# Nanobody design against an AsnC/Lrp ligand binding domain

The target is a transcription regulator AsnC/Lrp ligand binding domain-containing protein from unclassified Candidatus Bathyarchaeota.

Target sequence: MAYVLISAEKGREKELLEELRSNADVKEINEVDGIYDIIVRVEADTAKRLNDTVALGIGRCANIKSTSTLTVNEKV

Starting nanobody, numbered sequentially along the chain: QVQLQESGGGLVAAGGSLRLSCAASGNTDSIAFIGWYRQAPGKERELVASINTYGGADYADSVKGRFTISRDNAKNTVYLAMASLKPEDTAVYYCAARVWDVSGRTYRLSDEYDYWGQGTQVTVSS

This is the structural model for those sequences.
């Protein structure tokens, strides 16, 4: 699984939230304060699907200014 | 917190068509997926079709090409158009929903379909 830290385009936070809620691979969304606006948890059964979800599913959202992805190491 | 009501079931001859409706009420903004399930006598309940909030649809192999799922967001209604019906399509058809559980500023997608309609009988005569 991974956490994606998202900065929204200014004034587009609500629209971005709606886009993220429509994505089946997004399992949790947190609206946060700070340099990021939203943190999402994504889950997939392989690293390839996880990367595709982040790049294609989330990367397709029009209202994103920037992202940072934190992959969870399951051995930790 | 979400209520689902199916309609449109009935008796139809083989080769015929029916359109099922699933009307959603309550907290409909929380809905992530609507699915149609069916359960034939003596069989396990099976997913027939599902649709997400932006219209992406998925189908079981047994109905692909014959059934079409669609949605009308303005009416909070999902449709299952069934064509070329066969006797083996005879079952009780259920509408079900997976939802976002919203707590403050946190949204969690449910792991399973938590909300179910009462079911509507579809009978296909030979």
């Amino acid at each position: 699984m991974a956490y994606v830290l998202i900065s929204a385009e200014k004034g587009r936070e609500k629209e971005l939230l709606e886009e993220l809620r429509s994505n089946a691979d997004v399992k949790e969304i947190n609206e946060v304060d700070g340099i990021y606006d939203i943190i999402v948890r994504v889950e997939a059964d392989t690293a390839k699907r996880l990367n595709d979800t982040v790049a294609l599913g989330i990367g397709r959202c029009a209202n994103i200014k920037s992202t940072s992805t934190l992959t969870v190491n399951e051995k930790v | 917190q979400v209520q689902l009501q199916e309609s449109g079931g009935g008796l139809v001859a083989a080769g015929g068509s029916l359109r099922l409706s699933c009307a959603a009420s309550g907290n409909t903004d929380s809905i992530a997926f609507i699915g149609w399930y069916r359960q034939a006598p003596g069989k396990e309940r099976e997913l027939v079709a599902s649709i997400n909030t932006y219209g992406g649809a998925d189908y079981a192999d047994s109905v692909k090409g014959r059934f079409t799922i669609s949605r009308d967001n303005a009416k909070n209604t999902v449709y299952l158009a069934m064509a070329s019906l066969k006797p083996e399509d005879t079952a009780v058809y259920y509408c079900a929903a997976r939802v976002w559980d919203v707590s403050g500023r946190t949204y969690r997608l449910s792991d399973e379909y938590d909300y179910w309609g009462q079911g509507t009988q579809v009978t296909v005569s030979s």

All structures here are models, so read every effect on binding as computed rather than measured.

## Y to F at position 107, L to R at position 109

Are these changes predicted to reduce binding to the target? Yes, sharply. In the starting design, our first incumbent, CDR3 residues Y107 and L109 form backbone hydrogen bonds with target strand residues I29 and K27. Y107 also rests against target L17, R21 and E31. The variant has no reliable pose, though a positive R109 beside target K27 is a plausible liability.

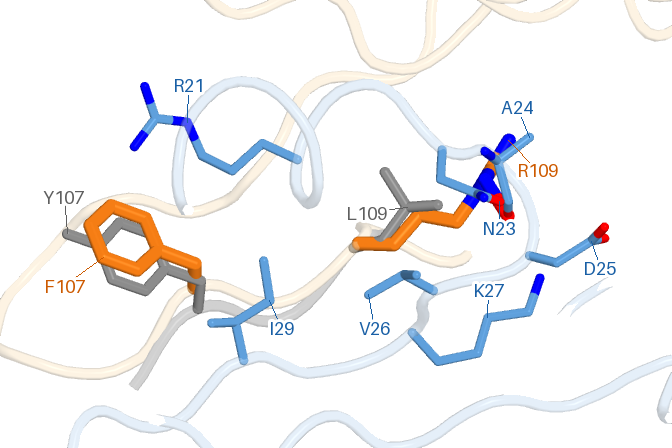
Y to F at position 107 and L to R at position 109 near target R21, K27 and I29, with old side chains gray, new ones orange and target residues blue. Only one of the repeated predictions is pictured each time, with dashes for its possible hydrogen bonds; the discussion ignores those that don't recur across predictions.

## F to V at position 33, T to I at position 106

Is this pair expected to improve binding? No, it makes predicted binding worse. F33 in CDR1 lies against target A24, while T106 in CDR3 hydrogen-bonds to target N30. Valine has less reach and isoleucine lacks a hydroxyl, but with no trustworthy pose, either could be responsible.

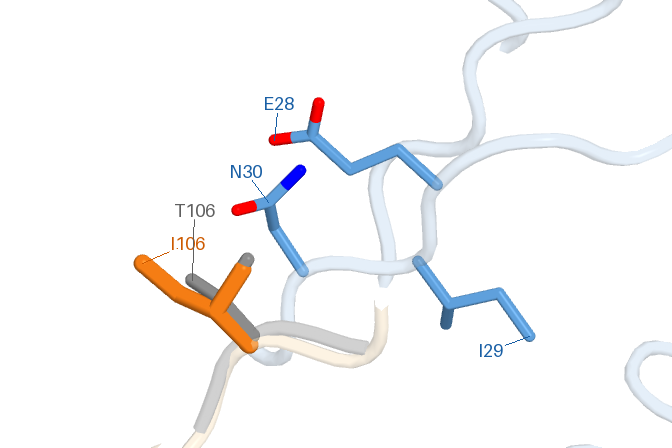
T to I at position 106, beside target E28, I29 and N30.

## S to T at position 30, T to I at position 53, Y to S at position 107, L to F at position 109

Is this variant predicted to be the better binder? No, it is predicted to be far worse, and its placement is uncertain. I53 in CDR2 cannot keep threonine's side-chain hydrogen bond to target S22. S107 gives up the ring covering target L17, R21 and I29, probably a costly loss, although the other changes cloud the picture.

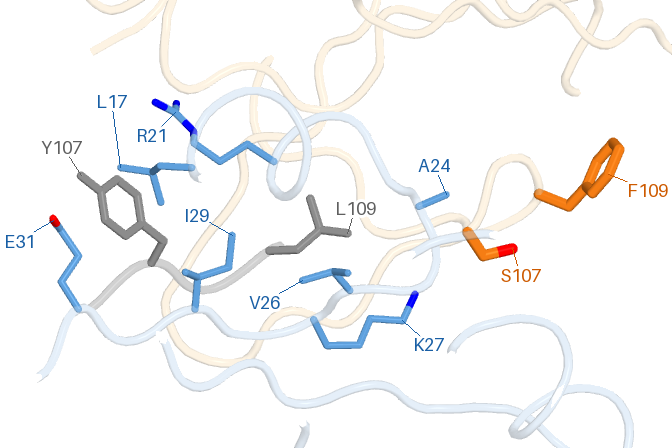
Y to S at position 107 and L to F at position 109, overlaid on the earlier design's pose near target L17, R21, K27 and I29.

## S to H at position 30, R to G at position 108

Good idea or bad idea for binding? Bad idea; predicted binding drops. The binder's S30 only grazes target R21, but R108 lies against target E28 in a salt bridge. Glycine leaves no side chain to meet E28 and may loosen CDR3, an inference with no dependable pose to check it.

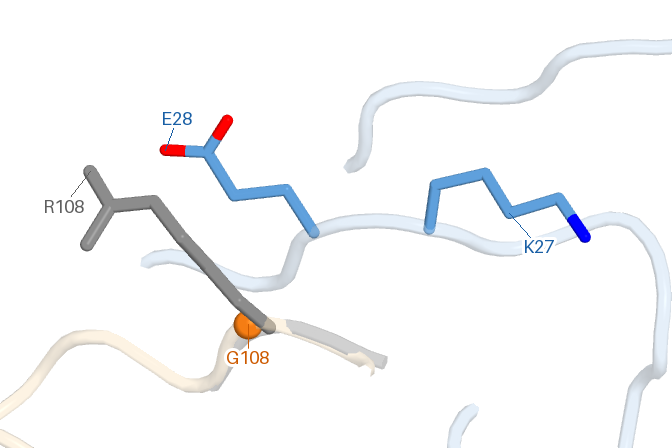
R to G at position 108, beside target K27 and E28.

## D to N at position 29, T to L at position 53, T to K at position 106, L to G at position 109

Do these changes reduce modeled binding? Yes, they do. The incumbent's D29 hydrogen-bonds to target R21 through backbone, and asparagine removes a complementary charge there. The threonines that bond to target S22 and N30 also go, as does the leucine against target K27. The model cannot place this variant securely, so the causes stay tangled.

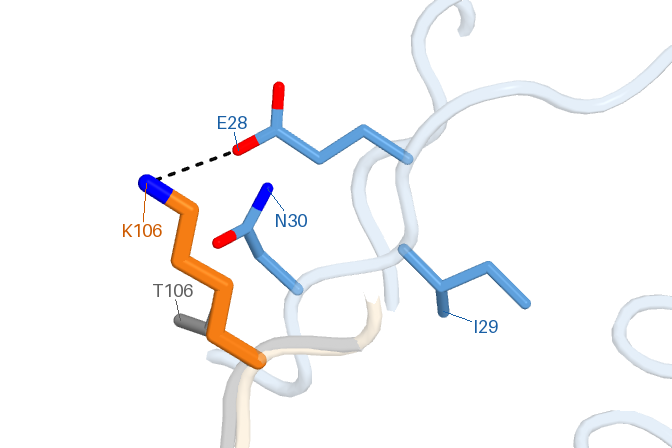
T to K at position 106, beside target E28, I29 and N30.

## S to Y at position 30, N to S at position 52, W to Y at position 100, L to Y at position 109

Does this set improve predicted binding? No, it makes it much worse, and no convincing pose emerges. W100 in CDR3 hydrogen-bonds to the backbone of target R21 and nestles against target R21, V26, K27 and I29. Tyrosine's smaller ring and differently placed donor may fill that role poorly, but it is not tested alone.

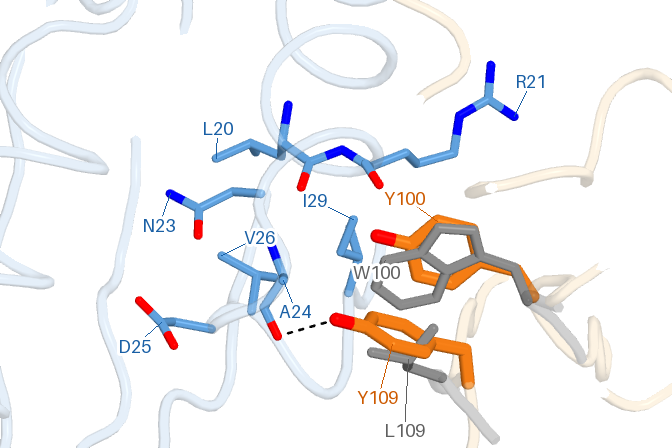
W to Y at position 100 and L to Y at position 109, near target R21, A24, V26 and I29.

## D to A at position 29, S to Y at position 30, F to N at position 33, R to N at position 108

Is this variant predicted to outdo the incumbent? No, it is predicted to bind less well. It removes the negative charge near target R21 and the ring on target A24, and puts a short, neutral side chain opposite target E28. Any of these might matter, and the pose is too uncertain to say which.

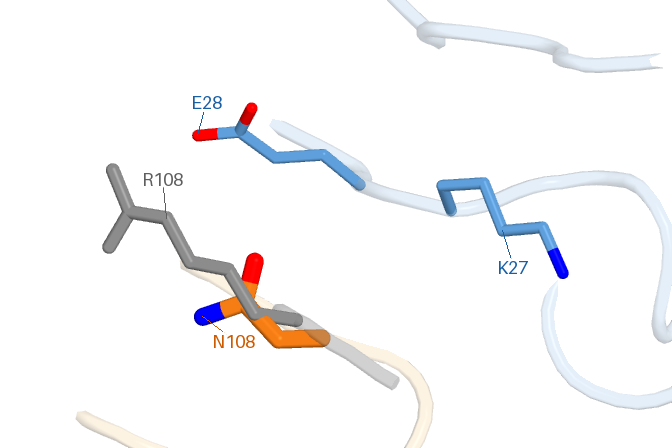
R to N at position 108, beside target K27 and E28.

## Y to L at position 107, L to Y at position 109

Is this swap a good idea or a bad one? A bad one; predicted binding falls steeply. The incumbent has a flat ring against target L17, R21 and I29, and a leucine against target K27. Exchanging them leaves no credible pose, which suggests that shape and placement matter here as well as hydrophobicity.

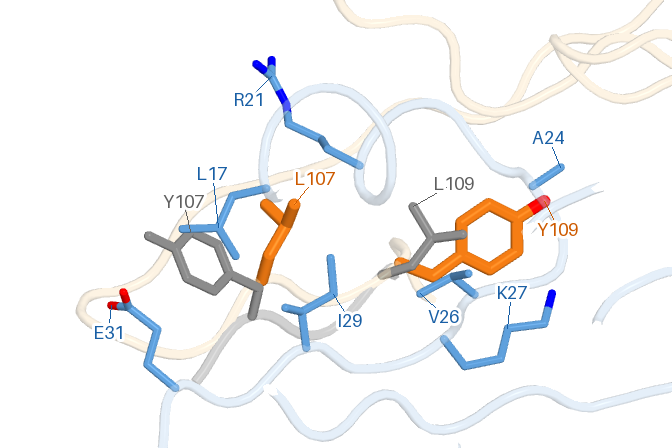
Y to L at position 107 and L to Y at position 109, near target L17, R21, K27 and I29.

## Y to L at position 54, T to S at position 106

Are these changes expected to reduce binding? No, predicted binding increases, and this design becomes the incumbent. In CDR2, Y54 rests on target S22, whereas L54 reaches both E19 and S22 on that helix. The binder's N52 now settles against S22 too. S106 retains the hydrogen bond to target N30 but sheds threonine's packing on target E28 and N30, and the binder's R105 loses some contact with target E31 and V32. A closer fit to the helix may outweigh those losses.

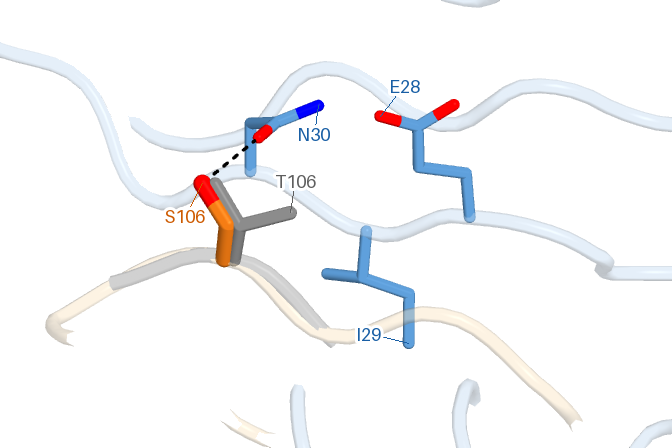
T to S at position 106, beside target E28, I29 and N30.

## S to T at position 30, T to S at position 53, V to I at position 102, D to G at position 114

Does this set improve modeled binding? Yes, and the new incumbent carries all four changes. The contacts do not explain why. T30 and I102 only brush target R21, S53 skims target E18 and S22, and position 114 makes no lasting contact before or after. The binder's Y107 even loses its hydrogen bond and packing with target E31, so those appear dispensable.

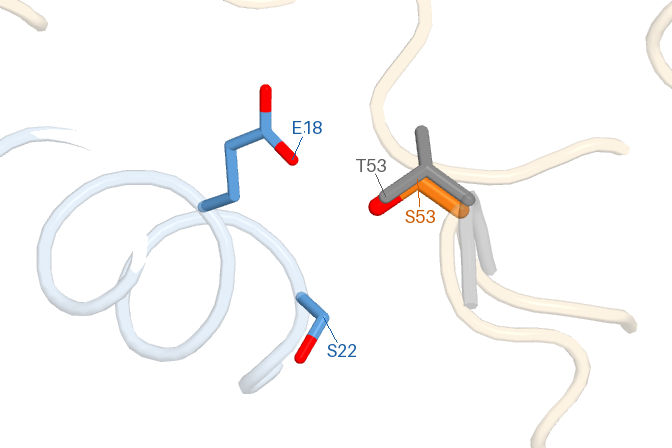
T to S at position 53, beside target E18 and S22.

## S to G at position 106, L to F at position 109

Is this variant predicted to be the better binder? No, it is predicted to be much worse. G106 loses the hydrogen bond to target N30. F109 keeps leucine's contacts with target K27 and adds packing on target A24, while the binder's D111 gains a salt bridge to K27. The added contacts evidently do not compensate, perhaps because glycine leaves the loop less well anchored.

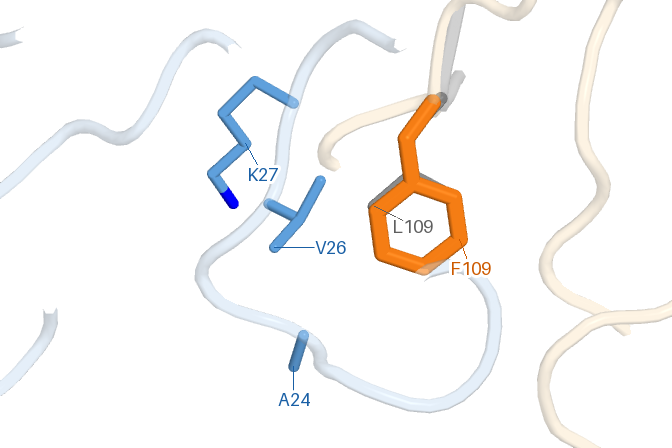
L to F at position 109, beside target A24, V26 and K27.

## F to W at position 33, N to S at position 52

Good idea or bad idea? Bad idea; predicted affinity drops a long way. The incumbent's F33 spans target S22, N23 and A24, but the bulkier W33 meets only A24. N52 packs against target S22 and hydrogen-bonds to its backbone, while the shorter S52 hardly reaches it. Together they seem to loosen the hold on the end of the target helix.

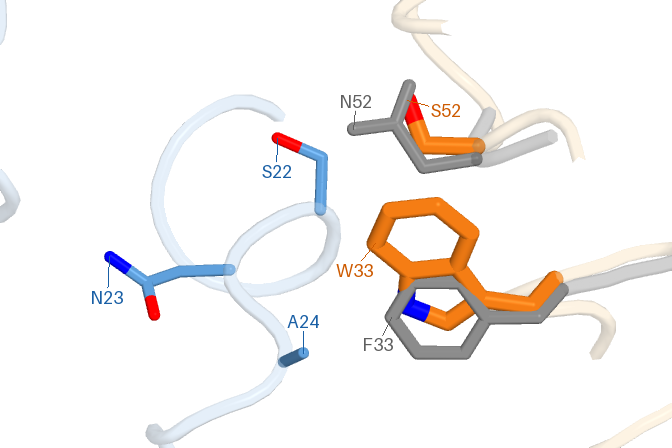
F to W at position 33 and N to S at position 52, beside target S22, N23 and A24.

## S to T at position 106, L to A at position 109

Do these changes reduce predicted binding? Yes. T106 keeps the bond to target N30 and regains packing on target E28, and A109 preserves both backbone bonding and packing with target K27. The binder even adds contacts with target E18, S22 and E31. These contacts do not account for the decline, though alanine may bury less surface than leucine.

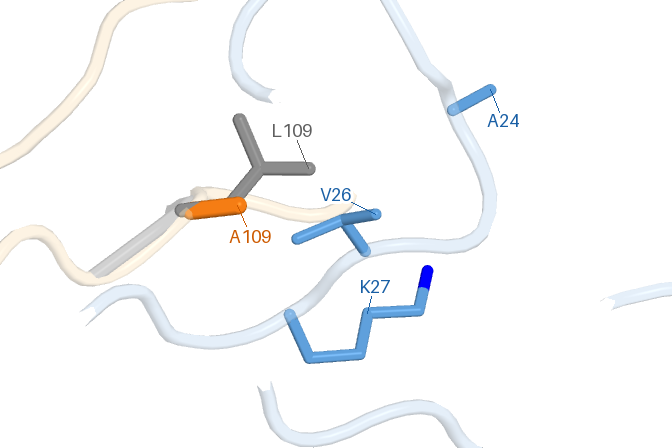
L to A at position 109, beside target A24, V26 and K27.

## F to L at position 33, Y to R at position 107

Is this pair expected to improve binding? No, predicted binding is far worse, with no reliable pose. The binder loses its rings against target S22 to A24 and against target L17, R21 and I29. Arginine would also bring positive charge to a partly nonpolar patch beside target R21, a likely mismatch.

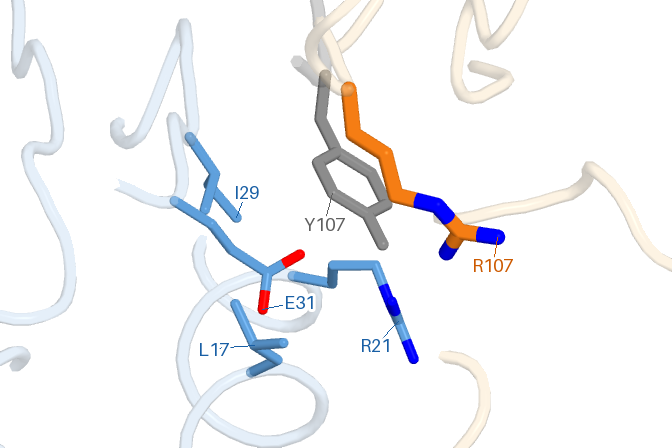
Y to R at position 107, near target L17, R21, I29 and E31.

## N to F at position 52, L to Q at position 54, I to L at position 102, S to Y at position 106

Is this variant predicted to bind better than the incumbent? No, it is predicted to be far worse. F52 cannot make asparagine's side-chain bond to target S22, Q54 puts a polar group where leucine meets target E19 and S22, and Y106 may be too large to bond with target N30. Without a settled pose, these remain guesses.

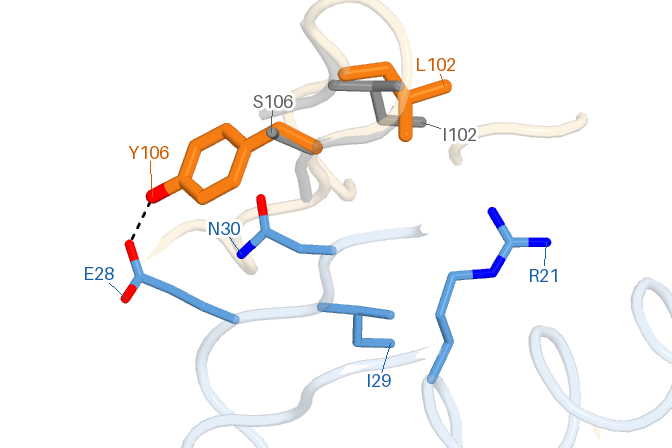
S to Y at position 106 and I to L at position 102, near target R21, E28, I29 and N30.

## S to R at position 53, S to N at position 106

Good idea or bad idea for binding? Good idea; predicted affinity rises, and this design becomes the incumbent. Where S53 only skims the helix, R53 forms a salt bridge with target E18 and lies along target R21, despite their like charges. The amide of N106 hydrogen-bonds to target E28 as well as N30, and packs against N30. The binder's R105 and Y107 recover contacts with target E31, while W100 loses its packing on target K27. Either change, or both, could supply the gain.

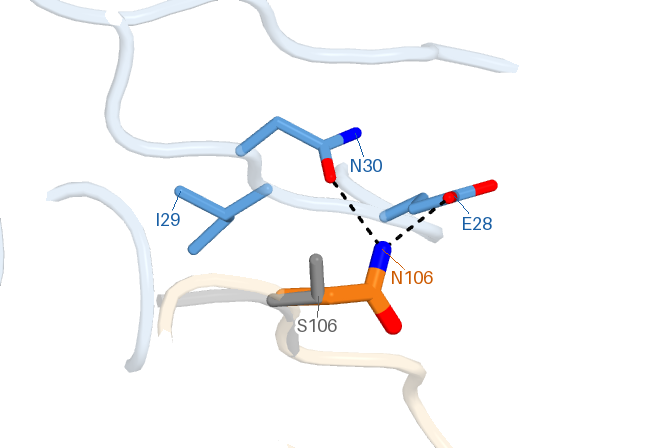
S to N at position 106, beside target E28, I29 and N30.

## R to Q at position 105, R to Q at position 108

Are these changes predicted to reduce binding? No, predicted binding holds about level, and the incumbent stays. Q105 loses the salt bridge to target D33 and the contacts with target V32, but keeps its backbone pairing and packing with target E31. Q108 still rests on target E28, trading a salt bridge for a hydrogen bond, and removes a positive charge near target R41. Long polar side chains seem sufficient here.

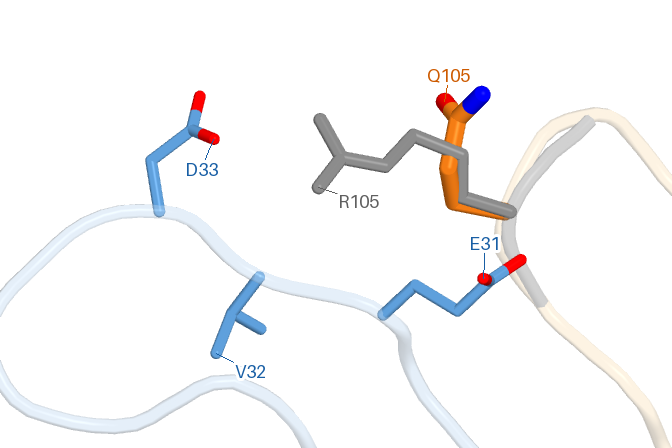
R to Q at position 105, beside target E31, V32 and D33.

## What this target wants from a binder

The best design overall carries T30, R53, L54, I102, N106 and G114. It is predicted to bind far better than the starting nanobody, with a confidently modeled interface.

Final sequence: QVQLQESGGGLVAAGGSLRLSCAASGNTDTIAFIGWYRQAPGKERELVASINRLGGADYADSVKGRFTISRDNAKNTVYLAMASLKPEDTAVYYCAARVWDISGRNYRLSDEYGYWGQGTQVTVSS

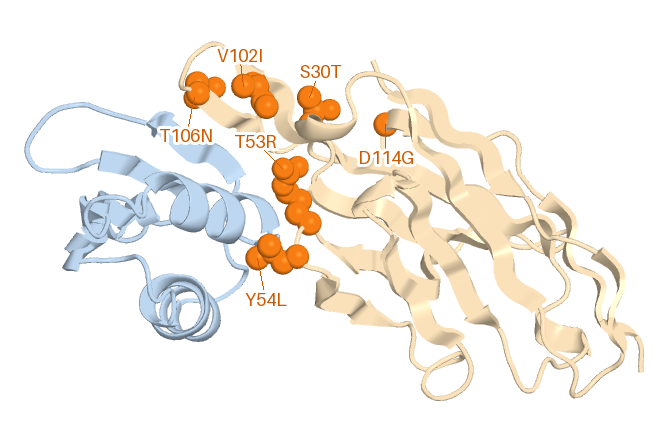
The whole final complex, with the target pale blue, the binder pale orange and side chains that differ from the start as orange spheres.

The predictions favor a CDR3 whose backbone pairs with the target strand, with binder positions 105, 107 and 109 meeting target E31, I29 and K27. They favor keeping the broad rings of W100 and Y107 against the patch around target R21 and I29, and leucine at 109. Binder position 106 does best with a compact polar side chain that bonds to target N30, with asparagine also reaching E28. Binder positions 105 and 108 accept arginine or glutamine.

Along the target helix and the loop after it, the models favor binder D29 near R21, F33 over S22 and A24, N52 bonding to S22, R53 paired with E18, and L54 against E19 and S22.

The predictions discourage replacing binder F33, N52, W100, Y107 or L109, putting glycine at 106 or 108, and using large or nonpolar side chains at 106. Every design changes several positions at once, so these preferences are inferred from combinations.